# A nanobody against a RusA family endodeoxyribonuclease

The surface this nanobody covers combines a helical face, an exposed proline and phenylalanine, and a cluster of acidic loop residues. It belongs to a RusA family crossover junction endodeoxyribonuclease from Caulobacteraceae, and the sequence may represent one domain of the protein.

Target sequence: MTTTTSKSANALSAVLPFDPVPSPRPRVAVRGKFPTVYMPTDYMDWKKAVAAYVQDAGLSAPEGLFEAPVALDLVCHVERPKTSKLLYPKPDADNYAKSVMDAFNDSGRLWKDDCQVHDLRVRKRWAEGEPGVSFTLTYET

Starting nanobody (VHH): EVQLVESGGGLVQTGDSLRLSCAASGSALSLGAVAWFRQAPGKQRELVARVRFRRPPKYADFAKVRFTISRDTAKQTVYLQMSSLRPEDTAVYYCAVPFGISSYWGQGTQVTVSS

Predicted starting complex, target first:
């Protein structure tokens, strides 16, 4: 069995084996006499699944660094739709970053609050193999 | 930590069916992608089938008709149902949680199909 996870005293690299999902706009629906703001169920389910994966995979901030400033570097490997002729995935890169940061926030393992992210790099590309999100977190000491 | 254990391989005859199982620790098989790969002697490892979170299964061309991947989340197990087996299906079959070069792999289970 071969596994690949990279960790140093202040850094963590790993892979989320989930298709990247861009953060959607909130939806508005009228129920009874009042509007209700909500997020799509598919997105909410994805966020919960990624957060649970972080927990189950044992991914966590290094000892003593849970509240430290952190840099996040993401690569989103997106499956190309059969009909797409674009050279890149259509959804905005920042929406992909938002969804991952929301899931990491919900995981409760990698930082206390996503406001700790002082440097963010996100790239999106068509997957050359399996879709997923590779990331590196670097904690400042 | 994700651990993957394959089982269900063996020696069968052309035309037989065989069901492979991949058991995983934790919730890895419920939440993320899981795939079956195979490697025949002298050949490169190749995708057979994969299932991903809320996506239709994907199959290699040779597998589309004869093989079915499925997931049982209650048992944390992924299956590969193989039918109409042929000698060219002889290989070690691996399950994996694949992503680029970062993967968890089982040790594999041998499938041998005699004529």
């Amino acid at each position: 069995m071969t596994t690949t996870t990279s960790k140093s005293a202040n850094a963590l690299s790993a892979v989320l084996p989930f298709d990247p999902v861009p953060s959607p706009r909130p939806r508005v629906a009228v129920r009874g006499k009042f509007p209700t703001v909500y997020m799509p169920t598919d997105y909410m389910d994805w966020k919960k699944a990624v957060a649970a994966y972080v927990q189950d995979a044992g991914l966590s901030a290094p000892e003593g660094l849970f509240e430290a400033p952190v840099a996040l570097d993401l690569v989103c490997h997106v499956e190309r739709p059969k009909t797409s002729k674009l050279l890149y995935p259509k959804p905005d890169a920042d929406n992909y970053a938002k969804s991952v940061m929301d899931a990491f926030n919900d995981s409760g393992r990698l930082w206390k609050d996503d406001c700790q992210v002082h440097d963010l790099r996100v790239r999106k590309r068509w997957a050359e193999g399996e879709p997923g999100v590779s990331f590196t977190l670097t904690y400042e000491t | 930590e994700v651990q993957l254990v394959e089982s269900g391989g063996g020696l069968v005859q052309t035309g037989d069916s065989l069901r492979l199982s991949c058991a995983a620790s934790g919730s890895a098989l419920s939440l993320g992608a899981v795939a079956w790969f195979r490697q025949a002697p002298g050949k490169q490892r190749e995708l057979v089938a994969r299932v991903r979170f809320r996506r239709p299964p994907k199959y290699a061309d040779f597998a589309k008709v004869r093989f079915t991947i499925s997931r049982d989340t209650a048992k944390q197990t992924v299956y590969l149902q193989m039918s109409s087996l042929r000698p060219e299906d002889t290989a070690v079959y691996y399950c994996a949680v694949p992503f680029g070069i970062s993967s968890y792999w089982g040790q594999g289970t041998q499938v041998t199909v005699s004529s």

Residues are numbered sequentially along each chain, without an antibody numbering scheme. All structures and binding effects here are computed, and experiments would be needed to confirm them.

At the start, the binder's CDR1 lies against target P17, F18, A49, A52 and D56. CDR2 rests F53 on the helical face and sends arginines to target D19, D45, E79 and E130, while CDR3 reaches the area around target V15 and P131. Each variant is compared with the baseline, the best design so far.

## The acidic loops

R55D reverses the charge of a CDR2 arginine that forms a salt bridge with target D19. The substitution is predicted to weaken binding greatly, and the model no longer places the nanobody reliably. An aspartate facing a target carboxylate probably turns attraction into repulsion.

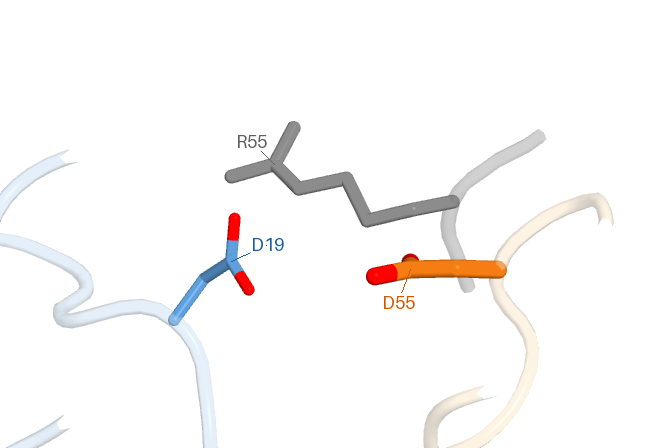
R55D is shown near target D19, with the old side chain gray, the new one orange and target residues blue, as in all the close-ups. Each close-up shows one of several predicted models, with close polar atoms joined by dashes; the description keeps to bonds found in a majority of the models.

P98R replaces a CDR3 proline that rests against target E130. Binding is predicted to strengthen greatly, and this variant becomes the baseline. R98 itself only grazes target V15 and Y53, but the nanobody shifts. Binder L31 and F99 now reach target Y53, and binder K58 forms a salt bridge with target E79. In exchange, binder A33 loses its backbone hydrogen bond to target P17, and binder F53 loses contact with target D45 and W46. The gain may come from freeing the loop of proline's constraint, from adding positive charge near an acidic surface, or both.

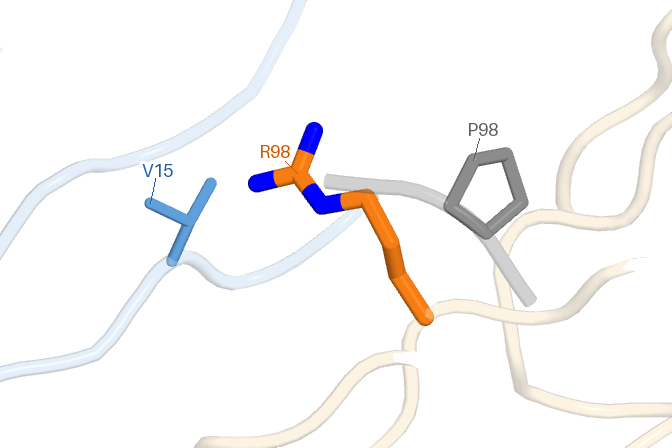
P98R is shown near target V15, with the old binder laid onto the new pose.

## The helical face and the neighboring proline

In CDR1, L31 lies against target F18, A49, A52 and Y53. L31Y is predicted to leave binding about the same, so leucine stays. The tyrosine gives up target A49 but contacts and hydrogen bonds to target D56. Elsewhere, binder F53 regains target D45 and W46, while binder R55 loses its salt bridges to target D19 and E79. Gains and losses apparently balance. This also suggests that R55D suffers from more than a missing salt bridge.

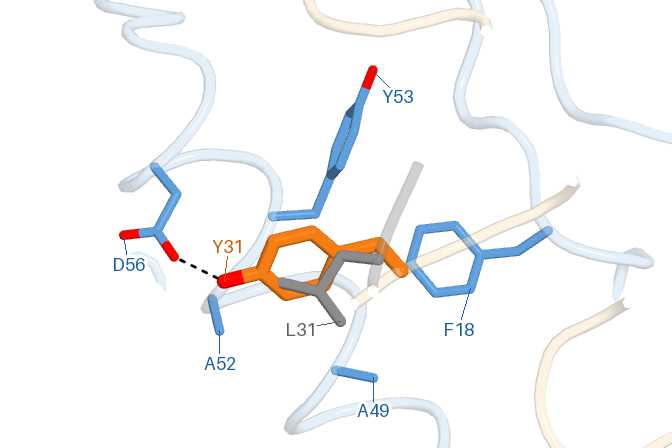
L31Y is shown with target F18, A49, A52, Y53 and D56.

R54Q removes the charge from a CDR2 residue that leans on target D45 and forms a salt bridge with it. The prediction is weaker binding, and the baseline stands. The glutamine hydrogen bonds to the backbone of target D42, which seems a poor trade here for the charged pair.

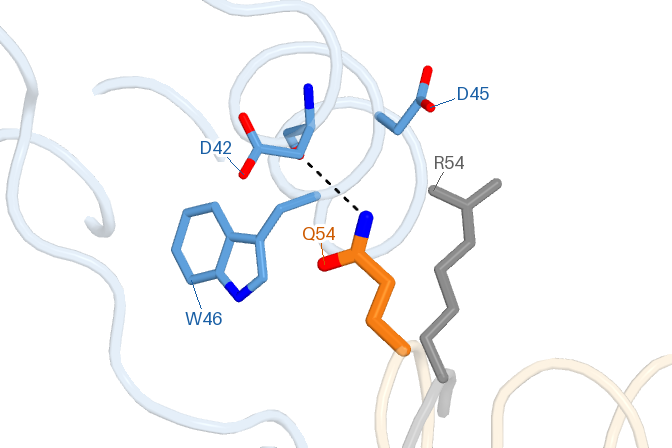
R54Q is shown with target D42, D45 and W46.

Binder A33 sits against target P17. A33P is predicted to weaken binding sharply, leaving no dependable placement, and is set aside. Proline restricts the backbone and cannot donate a backbone hydrogen bond, which this particular baseline may accommodate poorly.

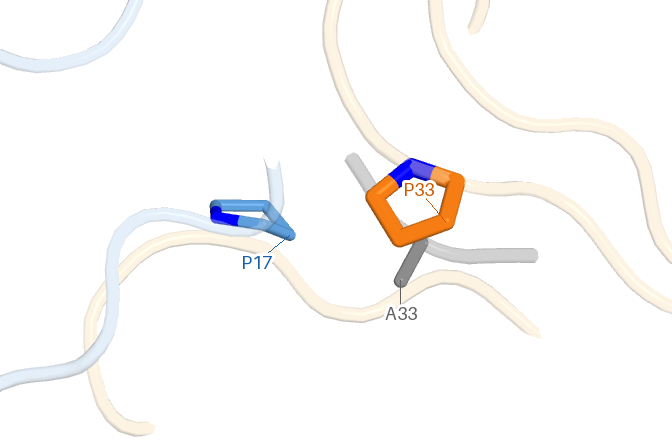
A33P is shown beside target P17.

## Across the three binding loops

G32F/A33Y/F53I/F99I alters all three loops. Binder G32 skims target P17 and Y53, A33 contacts P17, F53 covers F18 and A49, and F99 lies on Y53, D56 and A57. Together, the substitutions are predicted to weaken binding greatly, with no settled arrangement of the complex. Crowding in CDR1 and the loss of aromatic rings are both plausible causes, but they cannot be separated.

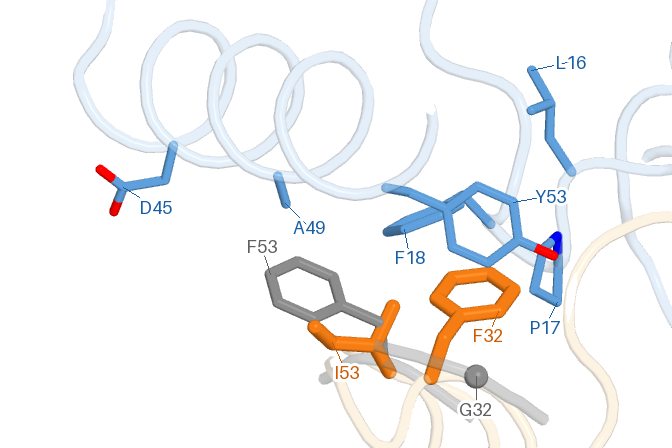
F53I and G32F are shown near target P17, F18, A49 and Y53, with the variant laid onto the earlier pose.

G32E/R52I/R54H/F99W again changes binder G32 and F99. It also replaces R54, the partner of target D45, and R52, which pairs with target D19, E79 and E130 and touches P131. Much weaker binding is predicted, and the nanobody's position becomes uncertain. Removing arginines while adding a glutamate probably suits this acidic site badly, though the bulkier tryptophan could contribute too.

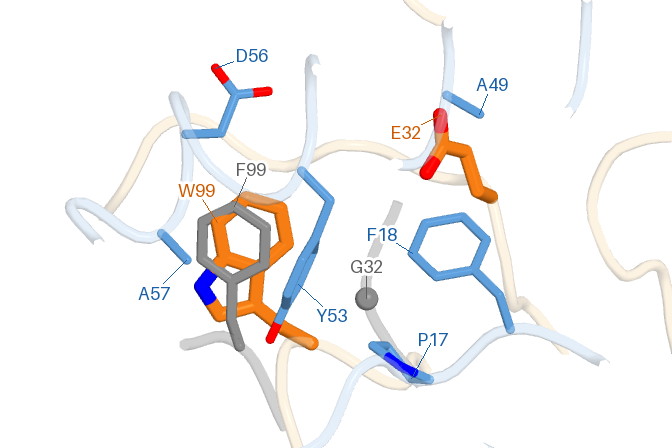
F99W and G32E are shown with target P17, F18, Y53, D56 and A57.

F53V/R55Y/F99R/G100M replaces both of those binder phenylalanines, along with R55, which pairs with target D19 and E79, and G100, whose backbone hydrogen bonds to target Y53. This set is predicted to weaken binding severely and yields no trustworthy complex. Ring packing and charge pairing may be disrupted together, so no single substitution can be blamed.

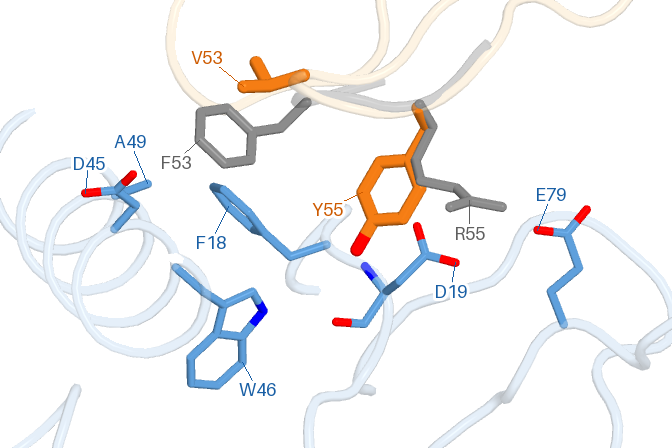
R55Y and F53V are shown near target F18, D19, A49 and E79, with the variant laid onto the earlier pose.

F53M/R54I/R55F/G100D changes the CDR2 stretch facing target F18, A49, D45, D19 and E79, plus the glycine beside target Y53. Predicted binding weakens greatly, and the model finds no convincing fit. With arginines removed and an aspartate added, poorer charge matching is again a reasonable guess.

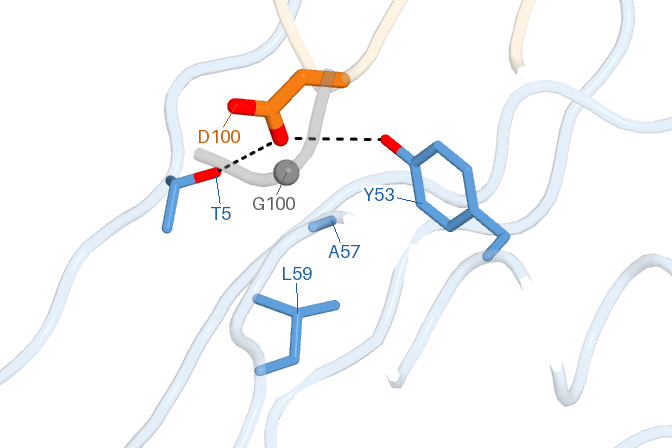
G100D is shown with target T5, Y53, A57 and L59.

S27W/L31P/F53L/R54K replaces a serine that hydrogen bonds to target D56, the leucine and phenylalanine around target F18 and A49, and the arginine at target D45. The combination is predicted to weaken binding by a wide margin, with the docking left unresolved. Lysine preserves the charge, but tryptophan and proline could distort CDR1. The baseline still carries only P98R.

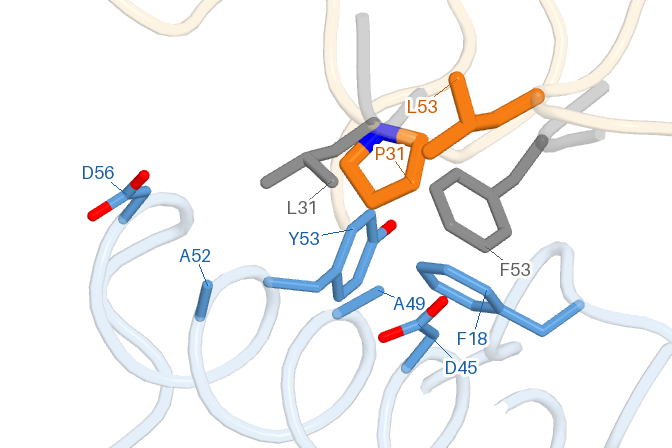
L31P and F53L are shown near target F18, A49, A52 and Y53, with the variant laid onto the earlier pose.

## Around target Y53, D56 and A57

S27G removes the binder hydroxyl that hydrogen bonds to target D56. Binding is predicted to weaken greatly, and no reliable placement emerges, so serine stays. The hydrogen bond may anchor CDR1, and glycine's flexibility could loosen the loop further.

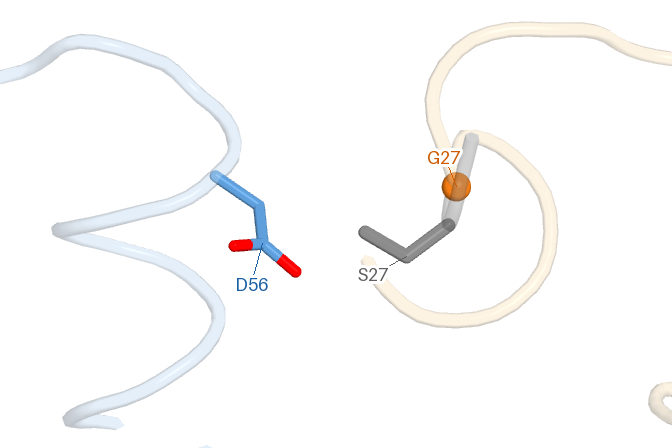
S27G is shown near target D56, with the variant laid onto the earlier pose.

F99L exchanges the CDR3 ring lying across target Y53, D56 and A57 for a smaller, branched side chain. The result is a large predicted weakening of binding, without a well-defined complex, and the substitution is dropped. Leucine is also hydrophobic, so the size and flat shape of phenylalanine probably matter.

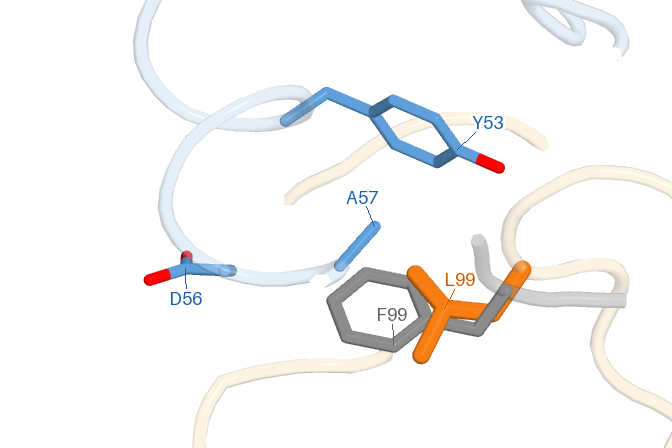
F99L is shown with target Y53, D56 and A57.

A33P/R54Q/G100A/I101Q combines two previously tested substitutions with two in CDR3. In the baseline, binder A33 contacts target P17, R54 pairs with D45, G100 hydrogen bonds through its backbone to Y53, and I101 only brushes L12, S13, A14 and L59. The set is predicted to strengthen binding, and all four substitutions enter the baseline.

Binder A100 keeps the backbone hydrogen bond and adds contact with target A57. Q101 lies against target T4, T5 and A14 and hydrogen bonds to the backbone of V15. Binder P33 touches target P17, and Q54 bonds to the backbone of D42. Elsewhere, binder F53 regains target W46, while R50 loses its packing against E130.

Since A33P and R54Q are each unfavorable alone, the new CDR3 contacts are a tempting explanation. No variant isolates them, however, and the substitutions may depend on one another.

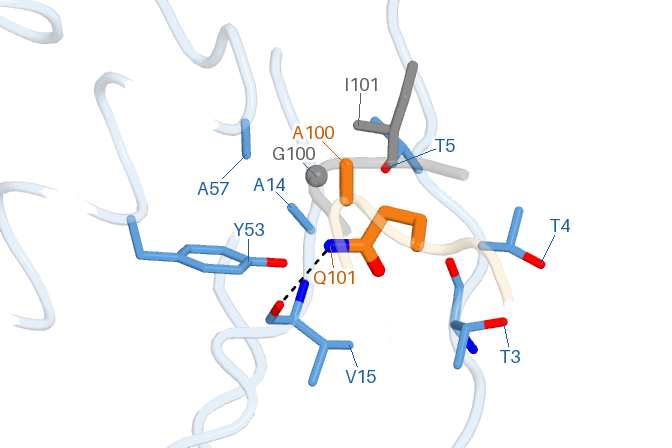
I101Q and G100A are shown with target T4, T5, A14, V15, Y53 and A57.

## CDR1 and CDR3 along the target surface

L31I changes the branching of the binder side chain that contacts target F18, A49, A52 and Y53. It is predicted to weaken binding, and leucine is retained. Isoleucine keeps target F18 and Y53 but misses both alanines, and binder Q101 loses target T5. Branching next to the backbone may limit its reach across the helix, whereas leucine and tyrosine both reach target A52.

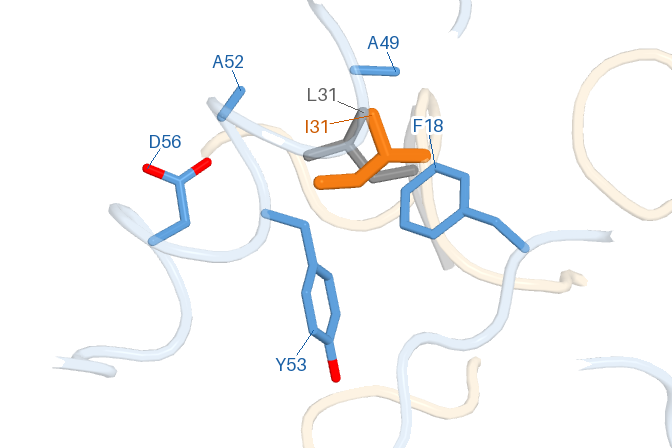
L31I is shown with target F18, A49, A52, Y53 and D56.

Binder R98 now makes only glancing contact with target E130. R98L is predicted to weaken binding greatly and is not kept. The leucine just grazes target P17, while binder L31 loses target F18 and Y53, and A100 loses A57. Simply avoiding proline is evidently insufficient. Arginine may help position the loops or offer longer-range attraction to the acidic surface.

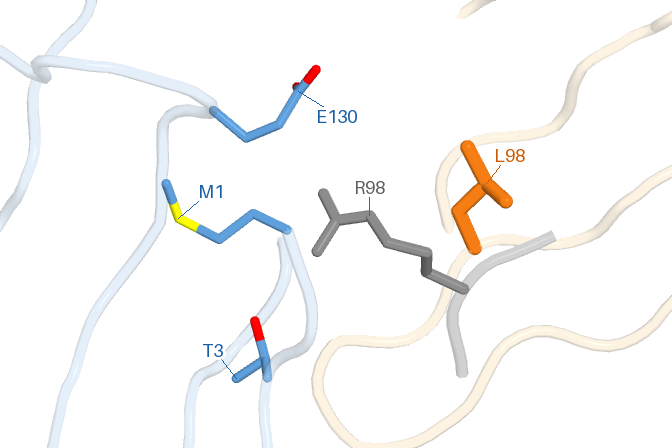
R98L is shown with target M1, T3 and E130.

R98P returns that same lightly contacting position to its starting residue. Here too, binding is predicted to weaken greatly, so arginine remains. The nanobody shifts, and the proline has little contact beyond a brush with target P17. Binder R50 regains packing on target E130, but L31 loses F18, K58 loses its salt bridge to E79, and F99 loses D56. The K58 bridge appears with P98R and disappears on reversal, supporting an indirect role for the arginine.

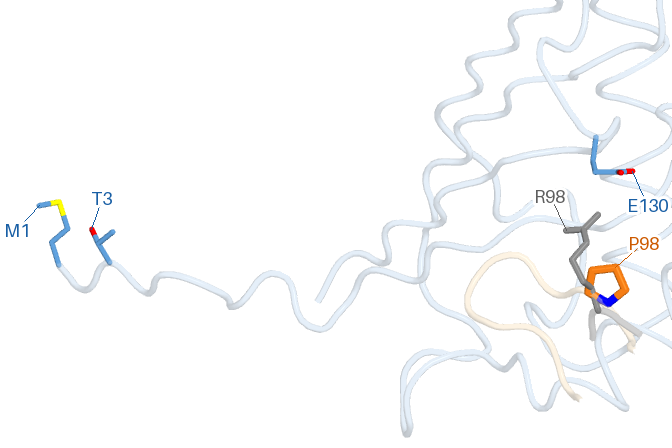
R98P is shown with target M1, T3 and E130.

F99L is tested again on the current baseline, where the phenylalanine still covers target Y53, D56 and A57. A large weakening of binding is predicted, and the baseline is unchanged. This time the contacts can be read: leucine holds only target Y53. Binder A100 loses target A57, and L31 trades F18 and A49 for D56. The ring probably both spans the helix and steadies neighboring contacts.

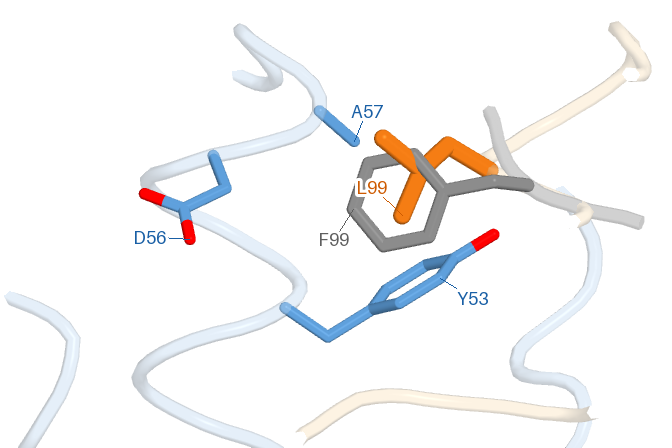
F99L is shown with target Y53, D56 and A57.

L29V shortens a CDR1 residue that has no persistent contact with the target. The substitution is predicted to strengthen binding and joins the baseline. Valine makes no lasting target contact either, and binder L31 loses target F18, so the contacts do not explain the gain. An effect on loop shape is possible.

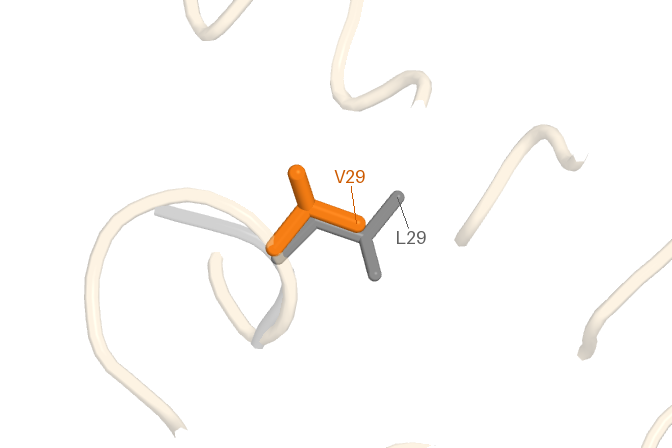
L29V is shown with no target residue close enough to be drawn.

## What this surface asks of a binder

The best design carries L29V/A33P/R54Q/P98R/G100A/I101Q. It is predicted to bind much more strongly than the starting nanobody, and its interface is modelled with confidence.

Final sequence: EVQLVESGGGLVQTGDSLRLSCAASGSAVSLGPVAWFRQAPGKQRELVARVRFQRPPKYADFAKVRFTISRDTAKQTVYLQMSSLRPEDTAVYYCAVRFAQSSYWGQGTQVTVSS

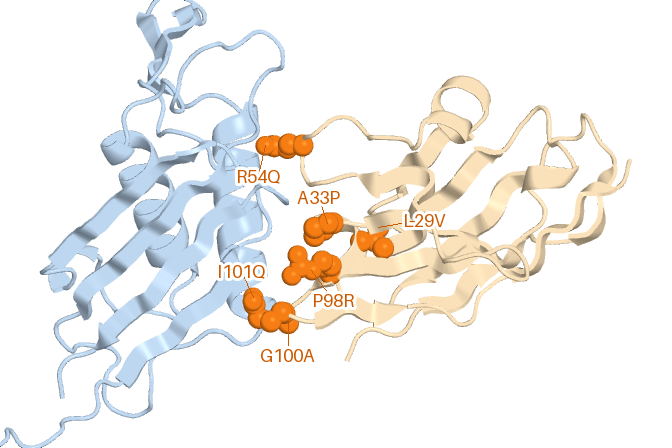
The whole final complex is shown with the target pale blue, the binder pale orange and the side chains that differ from the start as orange spheres.

On the helical face, the predictions favor phenylalanine at binder position 99, spanning target Y53, D56 and A57, and a serine at 27 that hydrogen bonds to D56. Binder position 31 suits leucine, with tyrosine comparable in the one background tested. Binder F53 covers target F18, D45, W46 and A49, although it is never replaced alone.

At the acidic loops, the predictions favor positive charge. Binder R52, R55 and K58 pair with target E79, R52 and R55 also reach D19, and R50 pairs with E130. Arginine at binder position 98 is strongly preferred despite its scant direct contact.

At the edges, the predictions favor a small A100 against target A57 and a polar Q101 reaching the backbone of V15, as a set with binder P33 and Q54. Valine is preferred to leucine at binder position 29.

The predictions argue against aspartate at binder position 55, glycine at 27, isoleucine at 31, leucine or proline at 98, and leucine at 99. They also discourage introducing A33P or R54Q alone, or replacing several of the aromatic and charged contact residues at once.